# Reading the substitutions in a minibinder for YqaF

The target is YqaF, a putative HTH-type transcriptional regulator from Bacillales.

Target sequence: MKNHWLVMQRNNKEYTQAQVARLSGIERSYYTKIENGTMPSVKVAQRIAKVLNFDWTLFFVENRDKTSRKQKRPFE

Starting binder: SPRAATRVKHLIEALEVMMARARAKGFSPADRQSLRDVHRNAKVYLREDPAGFFRSKDYEELKRLARVWGAAQ

The two are predicted to dock like this:
Amino acid sequence: MKNHWLVMQRNNKEYTQAQVARLSGIERSYYTKIENGTMPSVKVAQRIAKVLNFDWTLFFVENRDKTSRKQKRPFE
Amino acid sequence: SPRAATRVKHLIEALEVMMARARAKGFSPADRQSLRDVHRNAKVYLREDPAGFFRSKDYEELKRLARVWGAAQ
Repeated sequence: MKNHWLVMQRNNKEYTQAQVARLSGIERSYYTKIENGTMPSVKVAQRIAKVLNFDWTLFFVENRDKTSRKQKRPFE
Repeated sequence: SPRAATRVKHLIEALEVMMARARAKGFSPADRQSLRDVHRNAKVYLREDPAGFFRSKDYEELKRLARVWGAAQ
């Protein structure tokens, strides 16, 4: 199962997969597997999250990229 | 399966990170106990039925605790 949310995080920074892998200290092929649904170790998750500036626990919760639209209003 | 076991191992590591910092993150005593309980049960699943963890109430509780972590200051 693809991690579309992770692809969006990377695209927001205008990084390639190779750039994120290099900055995270992992093999490019391993990063590609992570984008394609492989669950990373916590240390790798934390490295990627630091590079892309999000909370590392997103790797370990349910995918929610398709439903984010309806969450914008109640708090403003 | 070996893939399921690897995934459960990674979730156990996530629980251990959360447990180490739970008090500093402001987790309630009940949520800190839940971390310990889920961690214990996840280790049993890793040994006996890794794929079954992903159908368990413990996996749902792990995901809830991860959301508490992500919401913490």

Every structure and every effect on binding described here comes from computation, not from experiment.

## Around target Phe60

Q: Does K63Q make this binder stickier to the target?

A: Yes, it is predicted to be far stickier. Lys63, on binder helix 4, only grazes target Phe60 and Val61. Gln63 rests against Val61 and hydrogen-bonds to the target backbone at Phe60 and Glu62, while binder Tyr59 gains a hydrogen bond to Glu62. An amide can both donate and accept hydrogen bonds, which probably suits this exposed backbone. The mutant becomes the current lead.

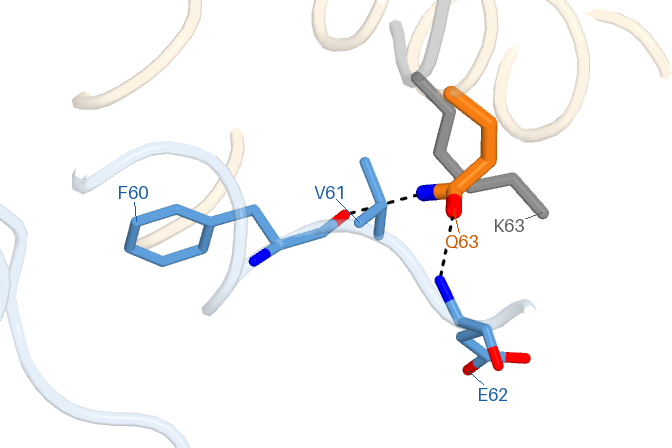
K63Q, with the old side chain in gray, the new one in orange, and target Phe60, Val61 and Glu62 in blue. Throughout, dashed lines are the polar contacts of just the one model drawn; the text goes by what most predictions agree on, which may be fewer bonds.

Q: Does binding get worse or better with L11E and L62V together?

A: Much worse, by prediction, and neither is kept. In the current lead, Leu11 on binder helix 1 lies against target Met39 and Phe60, and Leu62 on helix 4 brushes that phenylalanine. The mutant cannot be placed reliably on the target. A charge facing oily side chains is a plausible cause, though the substitutions are not tested separately.

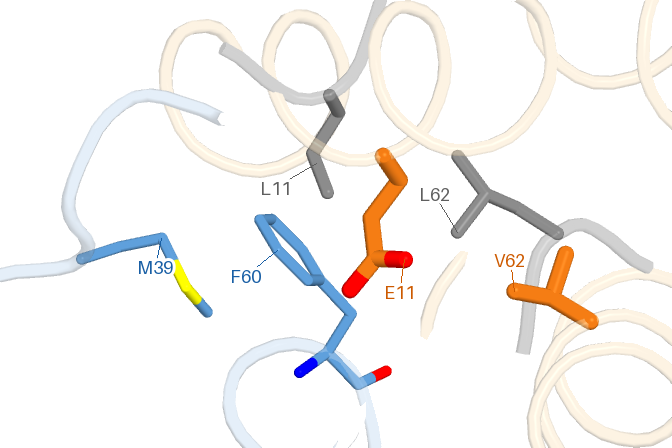
L11E and L62V near target Met39 and Phe60.

Q: True or false: the E60A mutant binds less tightly than the current lead does.

A: False; predicted binding is roughly equal. Neither glutamate nor alanine at this spot on binder helix 4 makes a lasting contact with the target, so there seems little to gain or lose. The binder keeps Glu60.

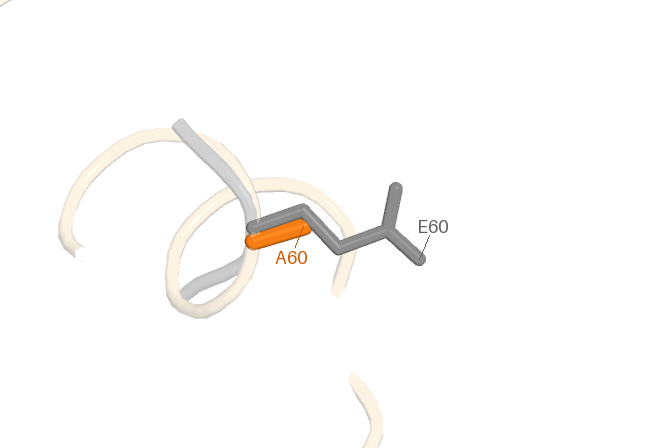
E60A, with no target residue near enough to draw.

## Around target Trp56

Q: Could R7L with V17F cost the binder some of its grip?

A: Yes, the modelled grip loosens sharply. On binder helix 1, Leu7 meets target Met39 as Arg7 does. Binder Val17 touches target Trp56, and the larger Phe17 also reaches target Val42 and Gln46. More contact need not mean a better fit: the ring may crowd this surface, although R7L could share the blame. Both are set aside.

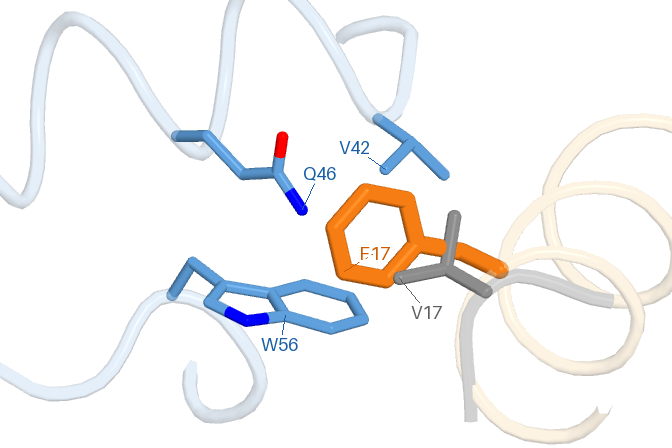
V17F beside target Val42, Gln46 and Trp56.

Q: Does A14W with Y59F raise, lower or preserve binding?

A: It lowers predicted binding greatly. Binder Ala14 sits against target Trp56 and Phe60, where tryptophan may not fit, and binder Phe59 lacks the hydroxyl that Tyr59 can offer target Glu62. No dependable arrangement of the complex emerges, so both explanations remain inferences. The current lead stands.

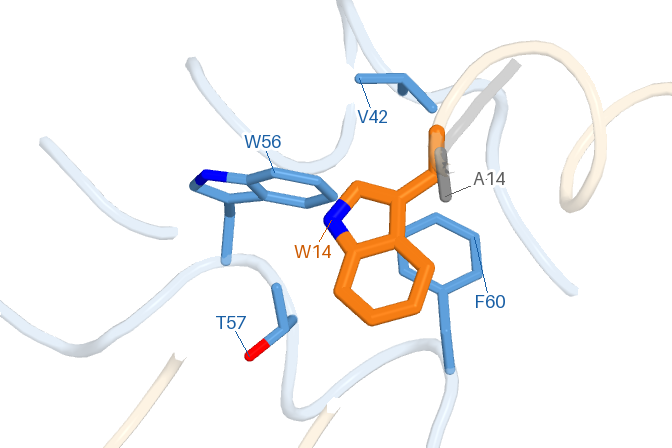
A14W, overlaid on the current lead's pose, with target Val42, Trp56, Thr57 and Phe60.

Q: Does W69F make the binder stickier?

A: Yes, stickier in the model, and this mutant becomes the current lead. On binder helix 4, Phe69 covers target Trp56 and Thr57 just as Trp69 does. Elsewhere, binder His10 gains a hydrogen bond to the backbone of target Ser41. Perhaps the smaller ring lets the binder settle more snugly while keeping an aromatic contact.

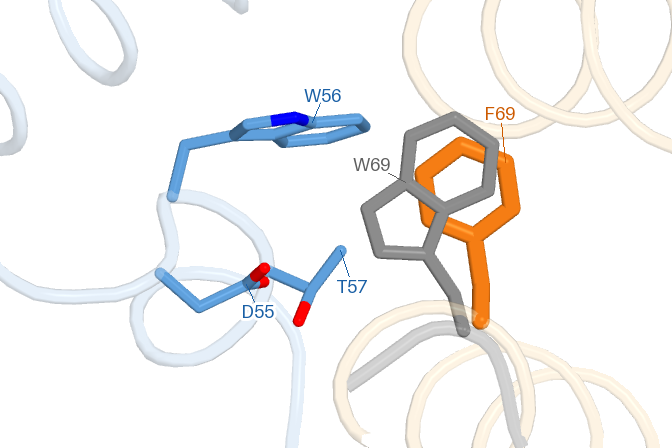
W69F next to target Asp55, Trp56 and Thr57.

Q: Can you tell whether binding gets worse or better with R7K and A14V?

A: Most likely neither, the prediction says. Binder Lys7 keeps the contact with target Met39. Binder Val14 retains alanine's partners, target Trp56 and Phe60, and adds Val42, but the bond from binder His10 to target Ser41 disappears. A small nonpolar side chain appears acceptable at position 14, at least in this pairing. Neither substitution is carried forward.

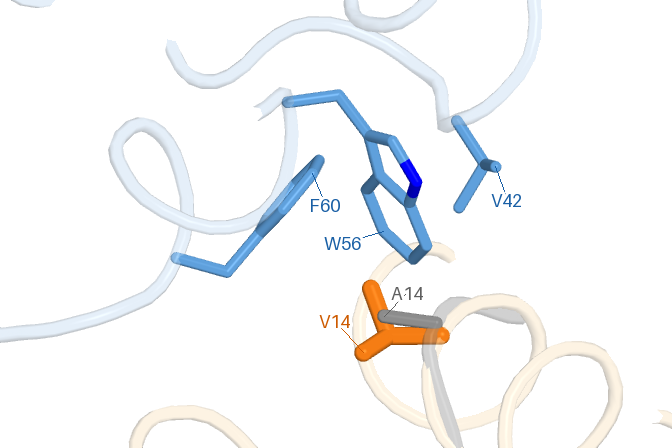
A14V among target Val42, Trp56 and Phe60.

## Along the target from Asp55 to Glu62

Q: True or false: the Q63V mutant binds less tightly than the current lead.

A: True, it is predicted to bind far less tightly. Binder Val63 touches target Val61 and Arg64, but its side chain cannot make glutamine's hydrogen bonds to the backbone of target Phe60 and Glu62. Binder Tyr59 also lets go of Glu62, and binder Phe69 of target Thr57, suggesting that glutamine helps seat the whole helix. Gln63 stays.

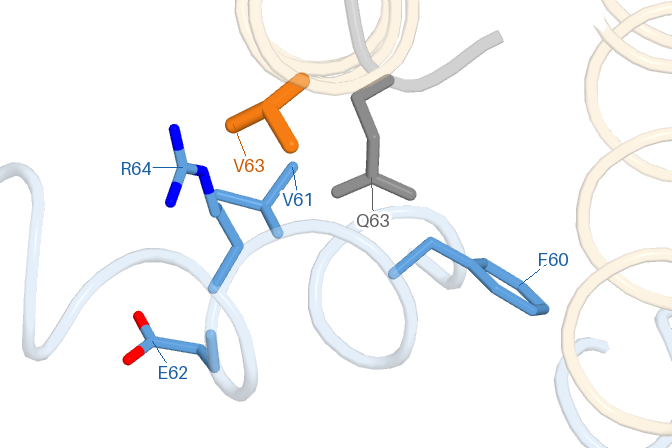
Q63V with target Phe60, Val61, Glu62 and Arg64.

Q: Could A14S cost the binder some of its hold on the target?

A: Yes, the computed hold loosens, so the binder keeps Ala14. Serine touches the same target residues, Trp56 and Phe60, and the contacts alone do not explain the loss. One possibility is that its hydroxyl gives up water without finding a good partner among the aromatic rings.

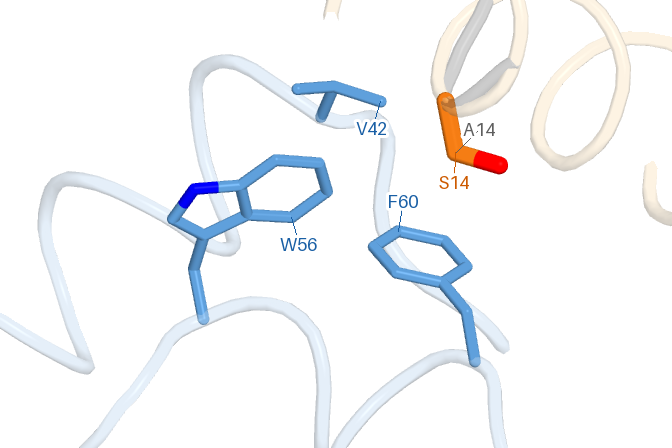
A14S facing target Val42, Trp56 and Phe60.

Q: Indicate whether Q63N raises, lowers or preserves binding.

A: It lowers binding in the model. Binder Asn63 still touches target Val61 and Glu62 and bonds to the Glu62 backbone, but the bond to target Phe60 is gone. Asparagine carries the same amide on a side chain one carbon shorter, so reach seems to matter alongside chemistry. The current lead is unchanged.

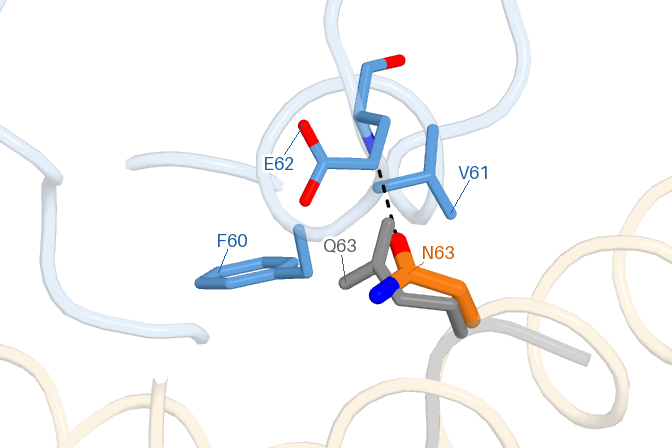
Q63N alongside target Phe60, Val61 and Glu62.

Q: Do A66L and G70L together make the binder stickier?

A: Yes, it is expected to be stickier, and both join the current lead. On binder helix 4, Ala66 and Gly70 hardly reach the target. Leu66 now presses against target Thr57, Phe60 and Val61, and Leu70 against target Asp55. Binder Glu13 gains a hydrogen bond to the backbone of target Val42, while binder Ala14 loses touch with Phe60. The leucines probably fill unused space, but neither can be credited alone.

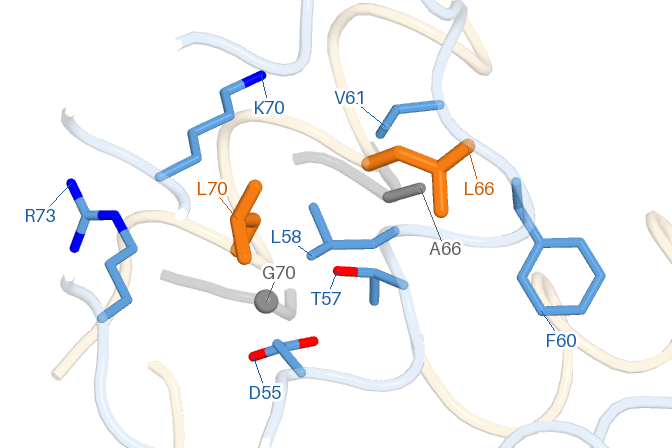
A66L and G70L with nearby target residues, including Asp55, Thr57, Phe60 and Val61.

## Helix 1 and the far end of the binder

Q: Is binding worse or better with R7V and E13I?

A: Worse, according to the prediction, and the pair is dropped. Binder Val7 still meets target Met39, and Ile13 still meets target Val42, though without glutamate's backbone hydrogen bond. Binder His10 also loses its bonds to the backbone of target Met39, Pro40 and Ser41. Nonpolar contact apparently cannot replace this polar network, whichever substitution disturbs it.

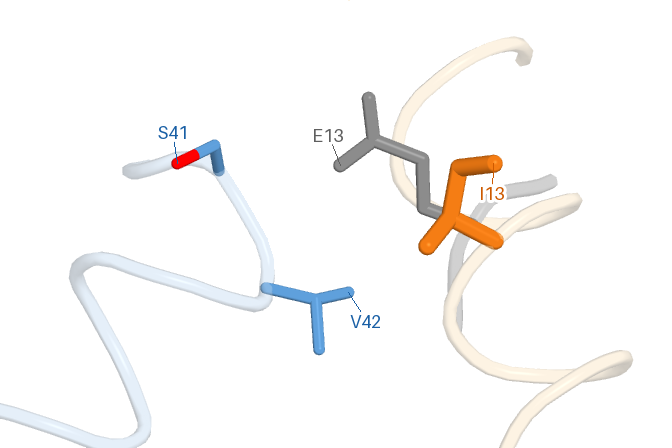
E13I beside target Ser41 and Val42.

Q: True or false: the Q73K mutant holds the target less tightly than the current lead.

A: False; computed binding is about the same. Position 73 lies in a loop at the binder's tip, where neither glutamine nor lysine engages the target consistently. The added charge finds no steady partner, and Gln73 remains.

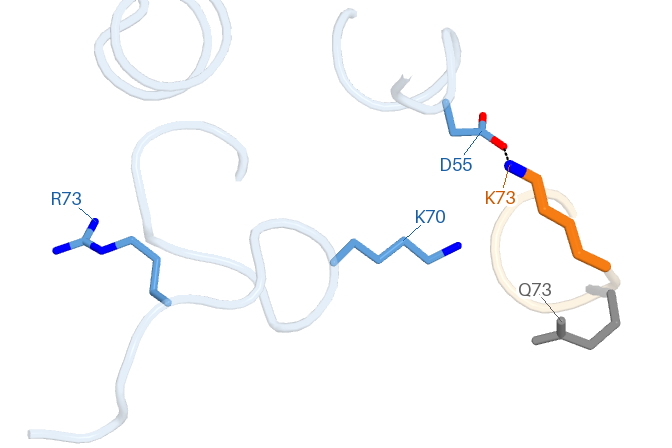
Q73K with target Asp55, Lys70 and Arg73.

Q: Could L66E cost the binder some of its grip?

A: Yes, the predicted grip loosens drastically. Binder Leu66 covers target Thr57, Phe60 and Val61, whereas the mutant yields no trustworthy bound structure. Burying a carboxylate against this largely nonpolar patch would probably strip it of water with little in return. Leu66 is retained.

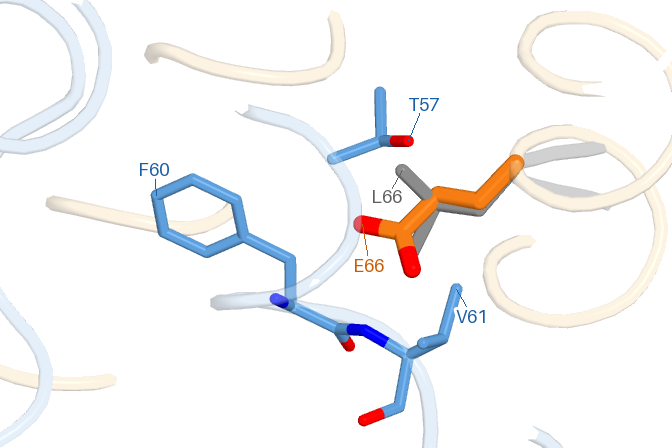
L66E, superimposed on the current lead's pose, with target Thr57, Phe60 and Val61.

Q: Does R7M raise, lower or preserve binding?

A: It preserves predicted binding. Binder Met7 leans on target Met39 as Arg7 does, so the positive charge seems dispensable. The hydrogen bond from binder Glu13 to target Val42 is lost at no clear cost, hinting that this bond alone does not account for the R7V and E13I result. The current lead keeps Arg7.

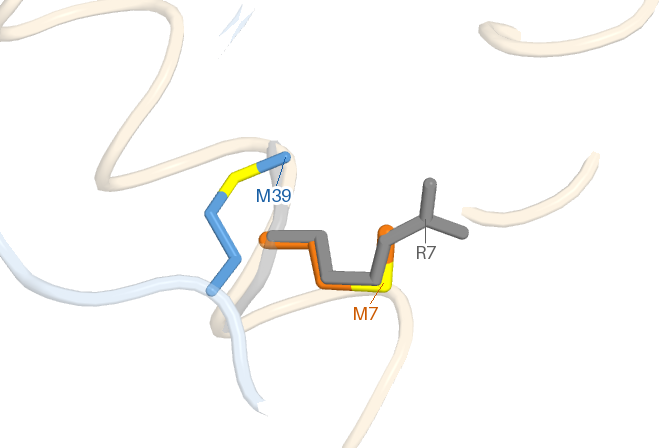
R7M next to target Met39.

## Target Asp65 and the wider interface

Q: Do Q63R and R67E make the binder stickier?

A: No, the model makes it far less sticky. Binder Arg63 touches target Glu62 but loses glutamine's backbone hydrogen bonds, and binder Tyr59 no longer rests against Glu62. Binder Arg67 forms a salt bridge with target Asp65, whereas Glu67 merely skims target Val61. Either the lost amide or the reversed charge could be costly, and neither substitution is adopted.

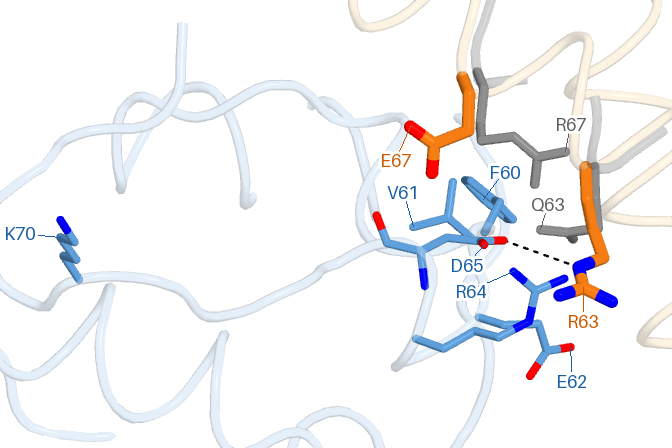
Q63R and R67E with target residues including Phe60, Val61, Glu62 and Asp65.

Q: Can you tell whether binding gets worse or better with R67N?

A: Most likely neither, as modelled. Binder Asn67 trades the salt bridge with target Asp65 for a hydrogen bond and close contact with target Arg64. The bridge thus looks replaceable, which suggests that the previous mutant suffers from Q63R, from the new negative charge, or from both. Arg67 stays in the current lead.

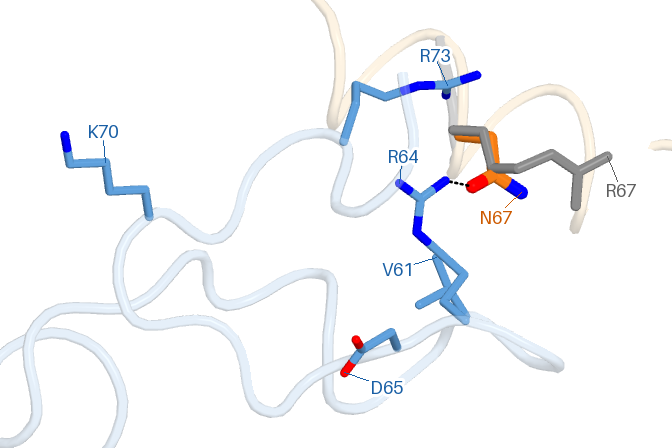
R67N near target residues including Val61, Arg64 and Asp65.

Q: True or false: the mutant with A30G and V68K binds less tightly than the current lead.

A: False; binding is expected to be roughly equal. Binder position 30, on helix 2, and position 68, on helix 4, have no persistent target contact before or after the change, which probably explains the indifference. Neither substitution is kept.

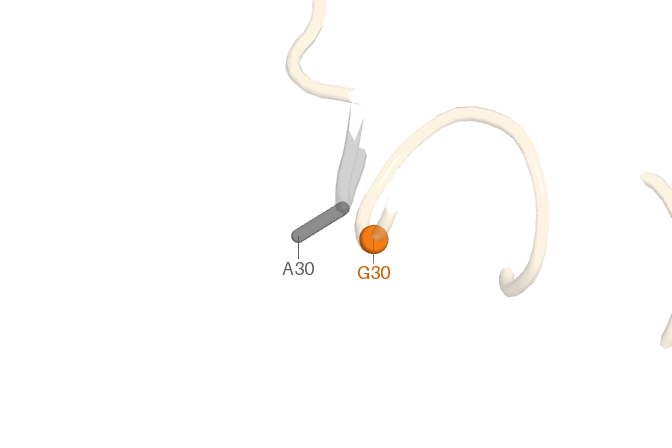
A30G, with no target residue close enough to show.

Q: Could L11W cost the binder some of its grip on the target?

A: Yes, the computed grip weakens severely. Binder Leu11 nestles against target Met39 and Phe60, and with tryptophan there the model cannot settle on a bound position. Tryptophan is hydrophobic but probably too bulky. Together with the mutant containing L11E, this suggests that both size and polarity matter here. Leu11 remains.

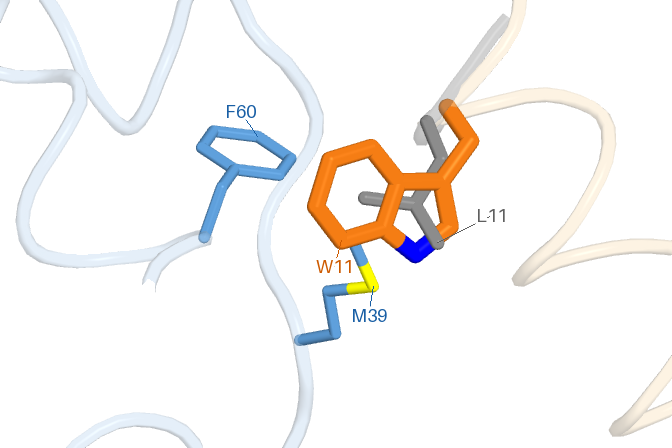
L11W beside target Met39 and Phe60.

## The interface as a whole

The best design of the series carries K63Q, A66L, W69F and G70L. It is predicted to bind far better than the starting binder, and its interface is modelled with confidence.

Final binder: SPRAATRVKHLIEALEVMMARARAKGFSPADRQSLRDVHRNAKVYLREDPAGFFRSKDYEELQRLLRVFLAAQ

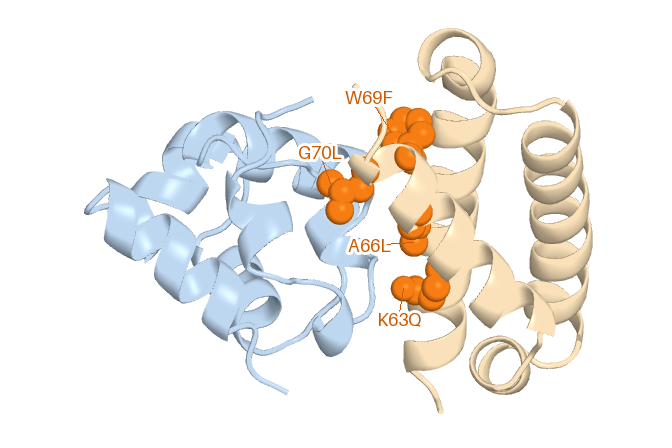
The final complex, with the target in pale blue, the binder in pale orange and the side chains that differ from the start as orange spheres.

On binder helix 4, the predictions favor glutamine at position 63, where its amide reaches the backbone of target Phe60 and Glu62. Lysine, valine and asparagine all fare worse, as does a double mutant with arginine there. The predictions also favor leucines at 66 and 70, introduced as a pair, over target Asp55, Thr57, Phe60 and Val61, and phenylalanine rather than tryptophan at 69, against target Trp56. Binder Tyr59 adds a hydrogen bond to target Glu62, while position 67 accepts arginine or asparagine.

On binder helix 1, the favored design has a medium-sized hydrophobic residue, Leu11, against target Met39 and Phe60, and compact nonpolar Ala14 and Val17 against target Trp56. Binder His10 and Glu13 bond to the target backbone from Met39 to Val42, although His10 itself is never varied. Position 7 allows some freedom, and the substitutions at positions without steady contacts change little.

The predictions argue against charged or polar groups on the nonpolar patch, as with Glu66 or Ser14 in the binder, and against disturbing the backbone bonds of Gln63 and probably His10. They also disfavor a large ring at binder position 11 and, on the less direct evidence of double mutants, at 14 and 17.